# Substitutions in a minibinder against coatomer subunit zeta

Target sequence, coatomer subunit zeta from Parabasalia (possibly one domain of the protein): MSFQDLTKVKAVFFYSHSGSRITAQYYDNSIPDEKRTDFENNIFKRASEDFDGQIMQHEEYITVYRNCNDVVGFVVGDLKANELLLDEVLETIFTALSLVYKKVSYDDLMKQIDLLYLLLDETIEQGYIFEGDPEIVAARVVLKDDKAFAGKAVRSSQGF

Starting sequence of the 63-residue minibinder: MTKEEVIKAIKELIKEKLGNSKKLSDELLERIERDVEILFSHRGPLSNEIIDKMAKFIVNLFR

Predicted starting complex, target first:
Amino acid sequence: MSFQDLTKVKAVFFYSHSGSRITAQYYDNSIPDEKRTDFENNIFKRASEDFDGQIMQHEEYITVYRNCNDVVGFVVGDLKANELLLDEVLETIFTALSLVYKKVSYDDLMKQIDLLYLLLDETIEQGYIFEGDPEIVAARVVLKDDKAFAGKAVRSSQGF
Amino acid sequence: MTKEEVIKAIKELIKEKLGNSKKLSDELLERIERDVEILFSHRGPLSNEIIDKMAKFIVNLFR
Repeated sequence: MSFQDLTKVKAVFFYSHSGSRITAQYYDNSIPDEKRTDFENNIFKRASEDFDGQIMQHEEYITVYRNCNDVVGFVVGDLKANELLLDEVLETIFTALSLVYKKVSYDDLMKQIDLLYLLLDETIEQGYIFEGDPEIVAARVVLKDDKAFAGKAVRSSQGF
Repeated sequence: MTKEEVIKAIKELIKEKLGNSKKLSDELLERIERDVEILFSHRGPLSNEIIDKMAKFIVNLFR
């Protein structure tokens, strides 16, 4: 069994505590498109019973999850995947989010959802961790945002 | 710590978190051994922080 198989990510998704879907990325077709809504809803329902639970098994998958403010992030792996390595992926993502967003919250994520898409792409490629250093992930996201999505000066008029 | 010492430490931590002398299932014991073997093989000796985290995750997975 290769080390890559133990760190393979099947999916990453984010929900608000109220159950609003923020985004989801699937990295292979082991979970068919038509089953994804039910899959996510079952996982979210169980997580919402204990947002501090951190891990669950649902079907033939394990899911690690982490709460921050009013959002919860999920990393799904195969049942044989190592839960600590999956949690490191989730930790990298949340740490990078905290460096890119003013606050890791539903409102802030939805306000700049494209930054979340970029951050996930900089962290994970085809289900494998592409960059494990959250500072590097954040720096790459900010660089791409500056070149593609200029217009930040207006929002800093309140004095810092 | 050796792999065997790490496995023993994790078993004791899990028993503490589940409360008392609850018997650990064969499935849970297999999970401990697999996790320790994998991480020890790729990262060498495991820190107490990793051992504590592993025990916590396994307890939550099997609760």

The site on the target combines helical residues (Phe3, Leu6 and the stretch from Glu83 to Glu88), strand residues (Ile55 to Gln57, and Ile62) and loops around Gly53 and Ala81. It mixes hydrophobic side chains with acidic groups and accessible backbone. The binder meets it with its second and third helices and the loop between them.

All structures and binding outcomes here are computational predictions, and none has been measured. Each variant is made from, and compared with, the parent sequence, meaning the highest-ranked design at that point.

## Arg31 to Lys

Replacing Arg31 with Lys in the binder's second helix lowers predicted affinity. Arg31 forms a salt bridge with target Glu83 and hydrogen bonds to the backbone of target Leu79 and Ala81. Lys keeps the salt bridge and the Ala81 bond but loses Leu79, and binder Phe57 loses contact with target Val64. The branched guanidinium group of Arg probably bridges these partners better than a single amine can.

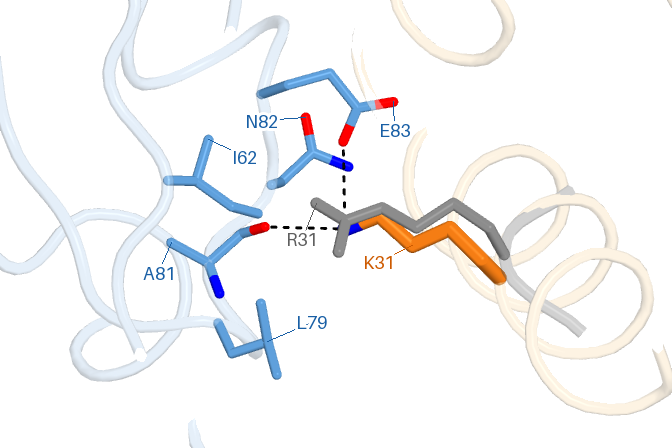
Binder Arg31 to Lys near target Leu79, Ala81 and Glu83, with the old side chain in gray, the new one in orange and target residues in blue. In every panel, a dashed line is a polar contact in that particular model; the text counts only contacts that most of the models share.

## Leu61 to Gln

The variant with Gln in place of Leu61, in the third helix, ranks far lower. Leu61 rests against target Ile55, Met56 and Gln57, whereas the variant cannot be placed reliably on the target. A polar amide is probably a poor replacement for a hydrocarbon side chain covering this strand.

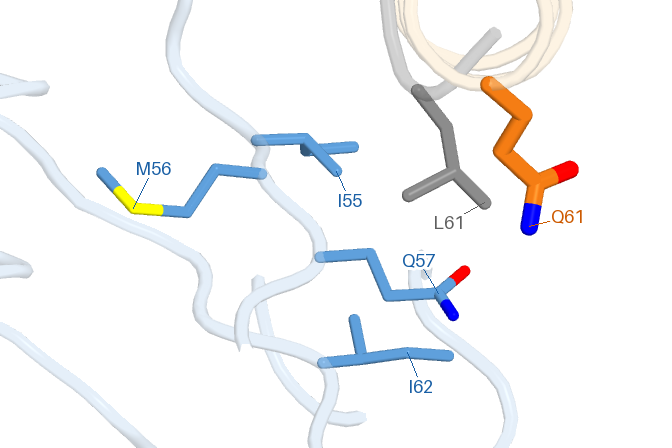
Binder Leu61 to Gln, with target Ile55, Met56, Gln57 and Ile62.

## Phe57 to Tyr

Changing Phe57 to Tyr in the third helix is predicted to be strongly deleterious. The Phe ring lies among target Gln54, Ile55, Val64, Glu83 and Asp87, and modelling finds no dependable binding arrangement for the variant. Tyr adds only a hydroxyl, which suggests that this spot lacks the room or the hydrogen-bonding geometry to accept it.

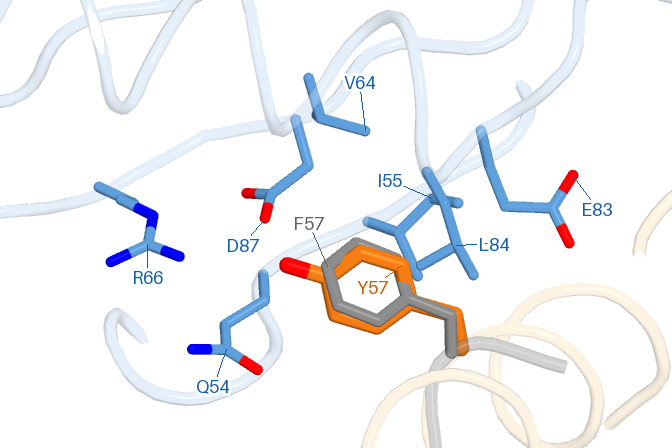
Binder Phe57 to Tyr, with target Gln54, Ile55, Val64, Glu83 and Asp87.

## Arg31 to Ala

Predicted affinity falls sharply when Arg31 becomes Ala. A methyl group can supply neither the salt bridge to target Glu83 nor the bonds to the target's loop backbone, and the modelled complex becomes uncertain. The larger penalty than with Lys suggests that a long, positive side chain helps anchor the binder.

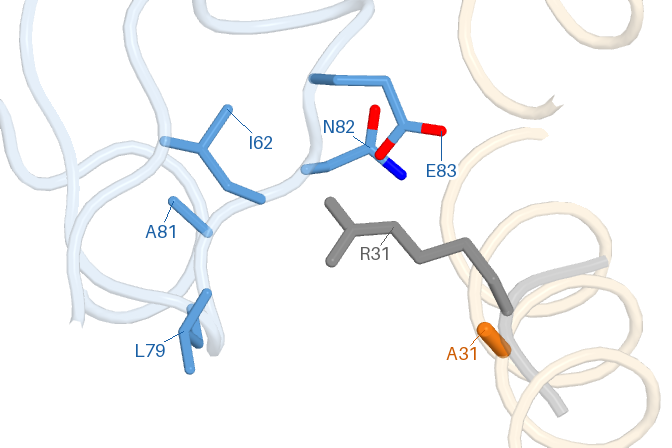
Binder Arg31 to Ala, with target Leu79, Ala81 and Glu83.

## His42 to Arg

With His42 changed to Arg, late in the second helix, the binder is predicted to bind worse. His42 lies against target Phe3. Arg gives up that contact, touches target Leu85 and forms salt bridges with target Asp5 and Glu88, while binder Phe57 loses target Val64. Exposed ion pairs compete with water, so they may not repay the lost packing.

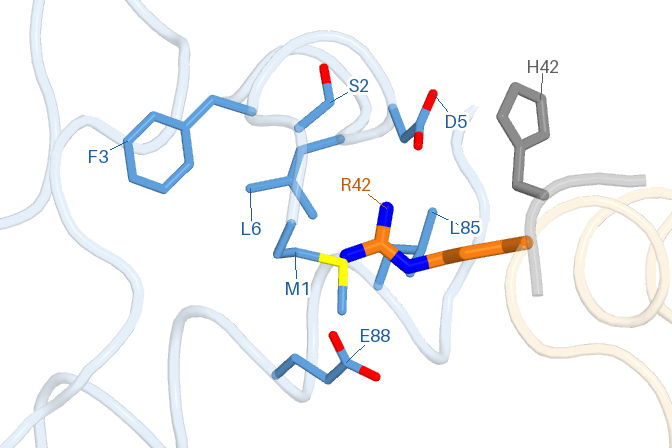
Binder His42 to Arg, with target Phe3, Asp5, Leu85 and Glu88.

## Leu39 to Met, Lys56 to Tyr and Phe57 to Glu

Together, Leu39 to Met, Lys56 to Tyr and Phe57 to Glu rank far below the parent sequence. Leu39, in the second helix, contacts target Asn82, Leu84 and Leu85, but Met retains only Leu84. In the third helix, Tyr56 trades the Lys hydrogen bond to target Gln54 for packing there and a bond to the target Asp52 backbone. Glu57 loses the ring's packing and brings a negative charge near target Asp87.

Elsewhere, binder Arg34 gains a bond to the target Lys80 backbone, and binder Leu61 exchanges target Met56 for Ile62. Repulsion and lost packing at position 57 are plausible causes, but the substitutions are not separated.

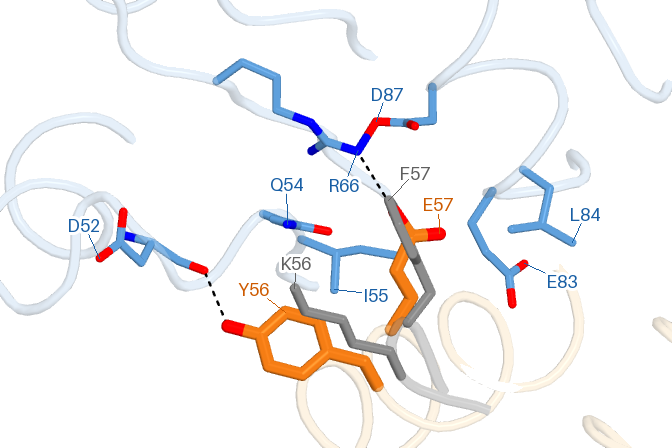
Binder Phe57 to Glu and Lys56 to Tyr, with target Asp52, Gln54, Ile55 and Asp87.

## Ile38 to Leu

Substituting Leu for Ile38 in the second helix is predicted to weaken binding. Ile38 contacts target Leu6, Leu reaches both Leu6 and Phe3, and binder Leu61 gains target Ile62. These added contacts do not explain the lower rank.

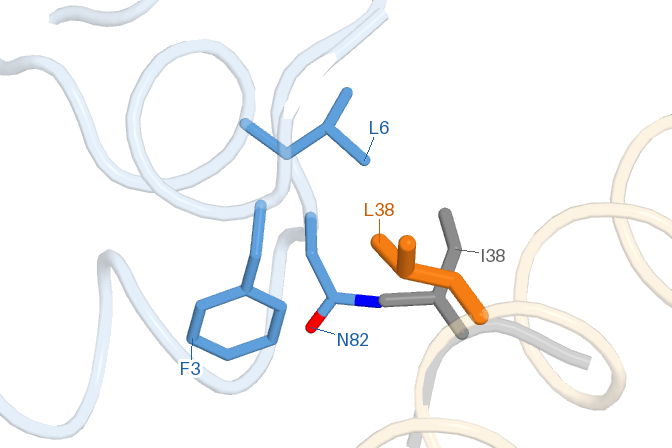
Binder Ile38 to Leu, with target Phe3, Leu6 and Asn82.

## Ile50 to Thr

Predicted affinity rises when Ile50, in the third helix, becomes Thr. Both the hydrophobic Ile and the smaller, more polar Thr only graze target Leu84. Binder Leu61 gains target Ile62, but it also does so in the lower-ranked Leu38 variant, so the contacts give no clear explanation. Thr50 is carried forward into the parent sequence.

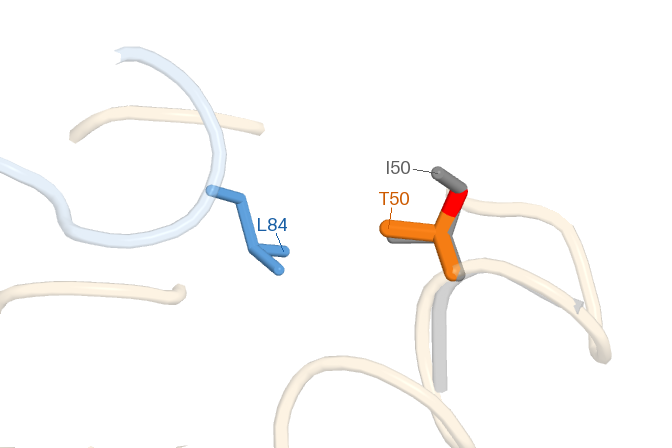
Binder Ile50 to Thr, with target Leu84.

## Leu39 to Glu

The Leu39 to Glu variant ranks lower. Glu keeps contact with target Leu84 but not with Asn82 or Leu85. Binder Asp35 also loses a hydrogen bond to target Asn82 and binder Ile38 loses target Phe3, although binder Arg34 gains a bond to the target Lys80 backbone. A carboxylate is probably ill suited to covering the target's adjacent leucines.

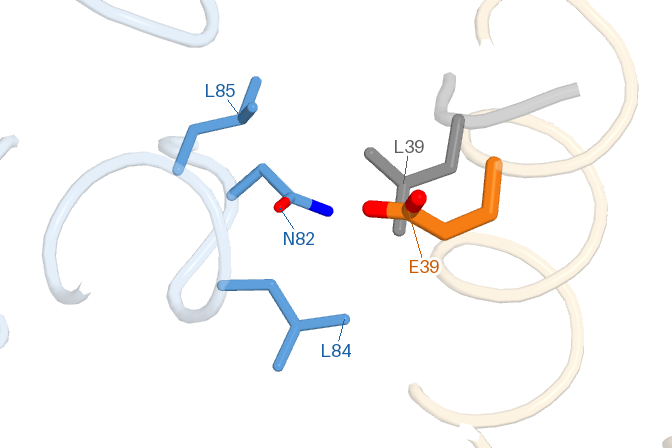
Binder Leu39 to Glu, with target Asn82, Leu84 and Leu85.

## Arg31 to Tyr, Asp35 to Gly and Leu61 to Trp

Combining Arg31 to Tyr, Asp35 to Gly and Leu61 to Trp is predicted to bind far worse, and no trustworthy complex emerges. Tyr31 removes the charge that pairs with target Glu83. Gly35 removes a side chain that sits near the like-charged Glu83 but bonds to target Asn82, and it may loosen the second helix. Trp61 adds considerable bulk where Leu fits against the target's strands. Any of these could contribute.

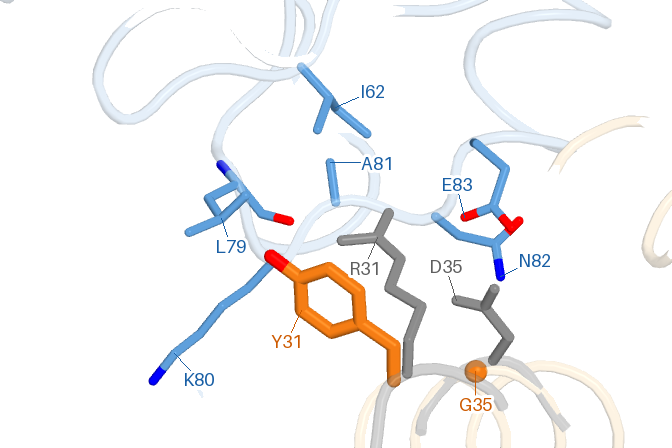
Binder Arg31 to Tyr and Asp35 to Gly, overlaid on the parent's pose, with target Leu79, Ala81, Asn82 and Glu83.

## Arg43 to His

Exchanging Arg43 for His, in the loop between the binding helices, causes a large fall in predicted affinity. The salt bridge to target Glu88 becomes a hydrogen bond, and binder Ile38 loses target Phe3. His is shorter and mostly uncharged at neutral pH, so this position appears to need the reach or charge of Arg.

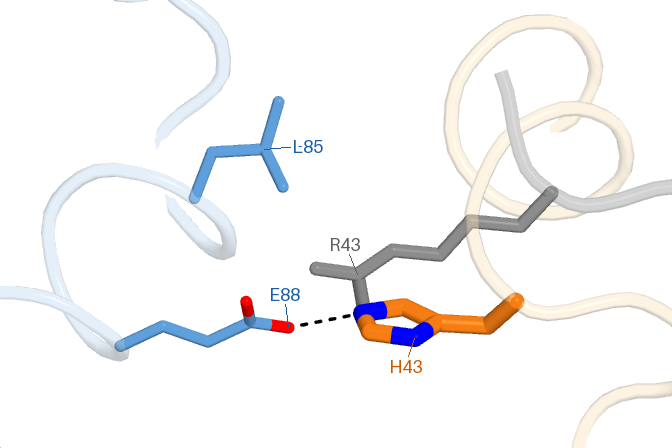
Binder Arg43 to His, with target Leu85 and Glu88.

## Ile38 to Val, Phe57 to Leu and Asn60 to Lys

The combination of Ile38 to Val, Phe57 to Leu and Asn60 to Lys is predicted to be beneficial. Val38 keeps target Phe3 and Leu6 and adds Asn82. Leu57 retains the ring's contacts with target Ile55, Glu83, Leu84 and Asp87 but loses Gln54. Nearby in the third helix, Asn60 bonds to the target Gly53 backbone, whereas the longer Lys bonds to the Asp52 backbone and to Gln54, which it also lies against.

Binder Arg34 gains contact with target Leu6 and a bond to the Lys80 backbone. Binder Asp35 now bonds to target Asn82 through backbone, and binder Lys53 loses its salt bridge to target Asp87. The smaller hydrophobic residues may let the helices settle more favorably, but no substitution can be credited alone. All three are carried forward.

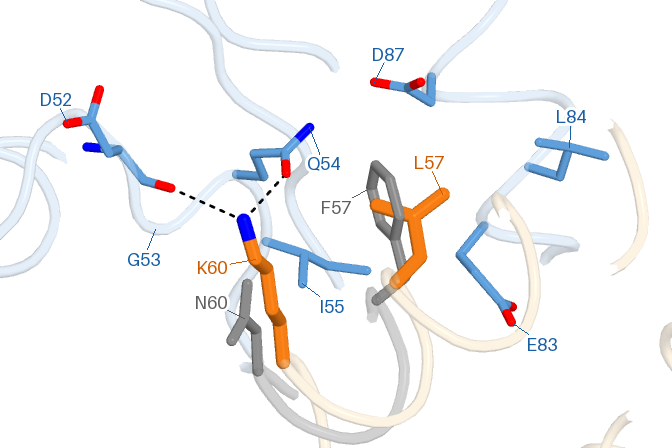
Binder Phe57 to Leu and Asn60 to Lys, with target Asp52, Gly53, Gln54, Ile55, Glu83, Leu84 and Asp87.

## Arg31 to Lys with Val38, Thr50, Leu57 and Lys60

In this parent sequence, Arg31 to Lys again ranks lower. Lys holds target Glu83 and the Ala81 backbone but loses Leu79. Binder Arg34 also loses its bond to target Lys80, and binder Val38 loses target Asn82. The repeated pattern suggests that charge alone does not secure this loop.

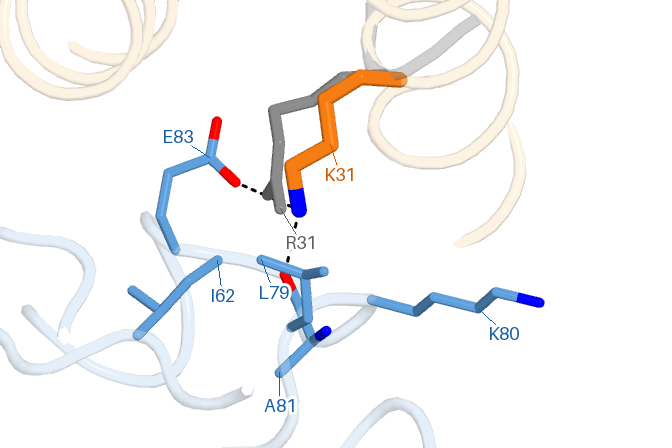
Binder Arg31 to Lys, with target Leu79, Lys80, Ala81 and Glu83.

## Met54 to Leu

Leu in place of Met54, in the third helix, is predicted to bind better. Met sits against target Leu84, while Leu only brushes Glu83 and Leu84. Binder Arg31 and Leu61, however, both gain packing with target Glu83. The benefit may therefore be indirect, with the shorter, branched side chain letting other residues approach more closely. Leu54 joins the parent sequence.

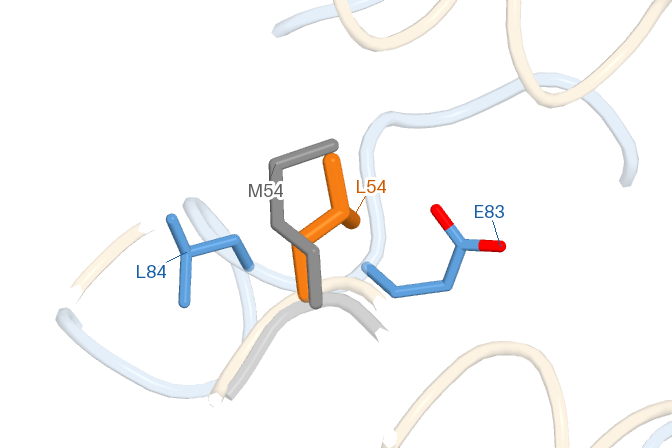
Binder Met54 to Leu, with target Glu83 and Leu84.

## Arg31 to Met

Arg31 to Met is predicted to be highly deleterious. Met still lies against target Glu83 but forms neither the salt bridge nor the backbone hydrogen bonds. Binder Ser41 loses target Phe3 and binder His42 loses target Leu85, while binder Arg34 is no longer near the positive charge of target Lys80. A long side chain appears insufficient without the charged, hydrogen-bonding tip.

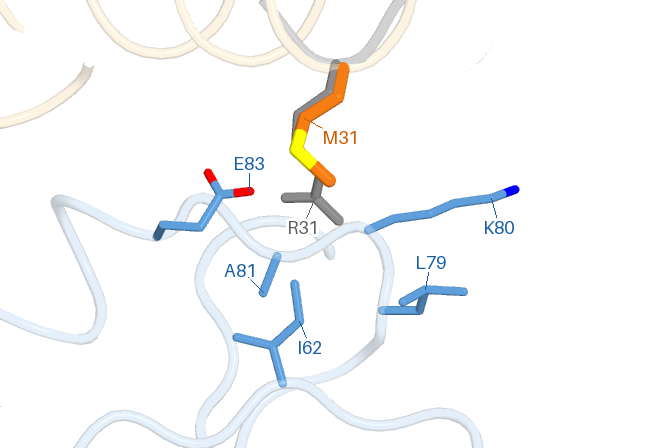
Binder Arg31 to Met, with target Leu79, Ala81 and Glu83.

## Arg31 to Lys, Arg34 to Leu and Ile58 to Val

Predicted affinity falls with Arg31 to Lys, Arg34 to Leu and Ile58 to Val together. Lys31 keeps the salt bridge and the Ala81 bond and touches target Lys80, but loses the Leu79 bond and the packing against Glu83. Leu34, in the second helix, retains target Leu6 and Lys80 without the Arg backbone bond or charge. Val58, in the third helix, makes only marginal contact with target Glu83, as Ile does, and binder Val38 loses target Asn82. The result agrees with the earlier Lys31 variants, although the other substitutions may contribute.

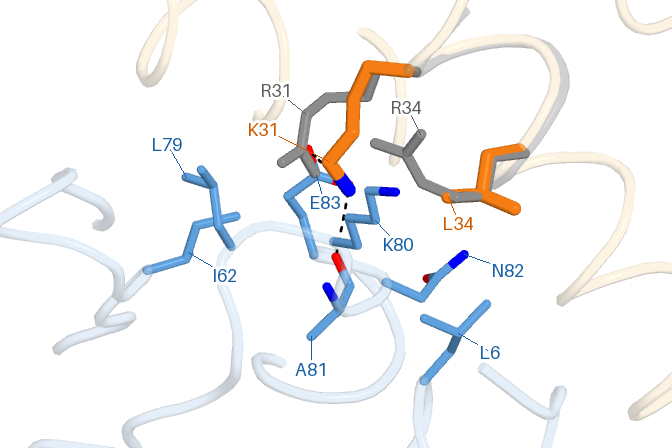
Binder Arg31 to Lys and Arg34 to Leu, with target Leu6, Leu79, Lys80, Ala81 and Glu83.

## Arg34 to Leu

On its own, Arg34 to Leu is predicted to be about neutral. Leu preserves the packing against target Leu6 and Lys80, losing the hydrogen bond to the Lys80 backbone but also removing a repulsion between positive charges. These effects may cancel, which makes Leu34 a less likely cause of the preceding variant's lower rank. The parent sequence keeps Arg34.

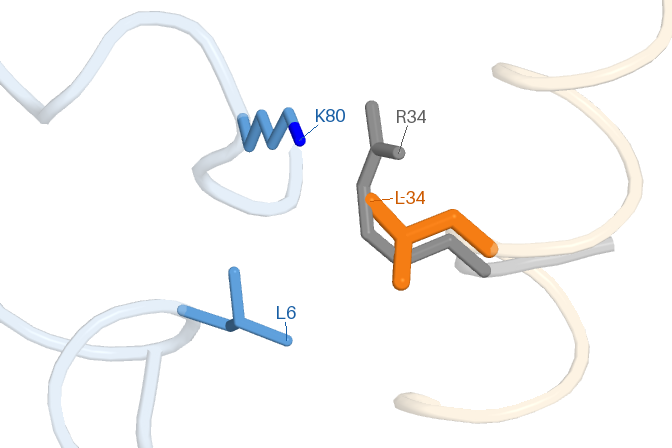
Binder Arg34 to Leu, with target Leu6 and Lys80.

## Final design

The highest-ranked design carries Ile38 to Val, Ile50 to Thr, Met54 to Leu, Phe57 to Leu and Asn60 to Lys. It is predicted to bind far better than the starting sequence, and its interface is modelled with confidence.

Final sequence: MTKEEVIKAIKELIKEKLGNSKKLSDELLERIERDVEVLFSHRGPLSNETIDKLAKLIVKLFR

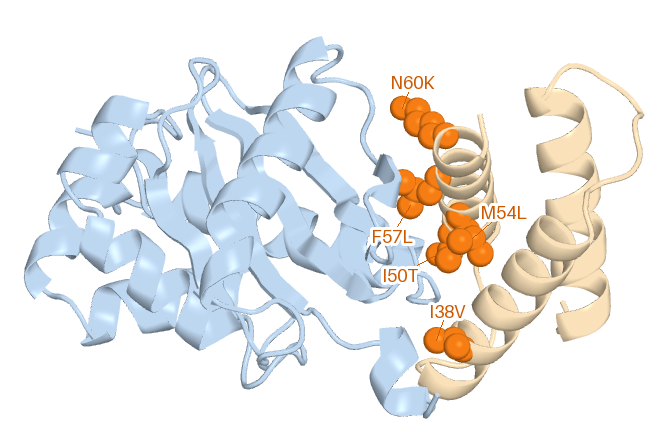
The final complex, with the target in pale blue, the binder in pale orange and side chains that differ from the start as orange spheres.

## What the predictions favor

The predictions favor a binder with arginines flanking a hydrophobic face. Arg31 pairs with target Glu83 while bonding to the Leu79 and Ala81 backbone, and no tested replacement matches it. Arg43 pairs with target Glu88, where His is a poor substitute.

The hydrophobic face uses Leu39 over target Leu84 and Leu85, Leu61 against the strands around target Ile55 and Ile62, and a nonpolar residue at position 57. Leu57 is favored in combination with Val38, beside target Phe3 and Leu6, and Lys60, beside target Asp52 and Gln54. Thr50 and Leu54 each help despite little direct contact, and position 34 accepts either Arg or Leu.

The predictions argue against losing Arg31 or Arg43, and against putting polar or acidic groups at binder positions 39, 57 and 61. Extra contacts are not a sufficient guide, since Arg42 adds salt bridges and Leu38 adds packing, yet both lower predicted affinity.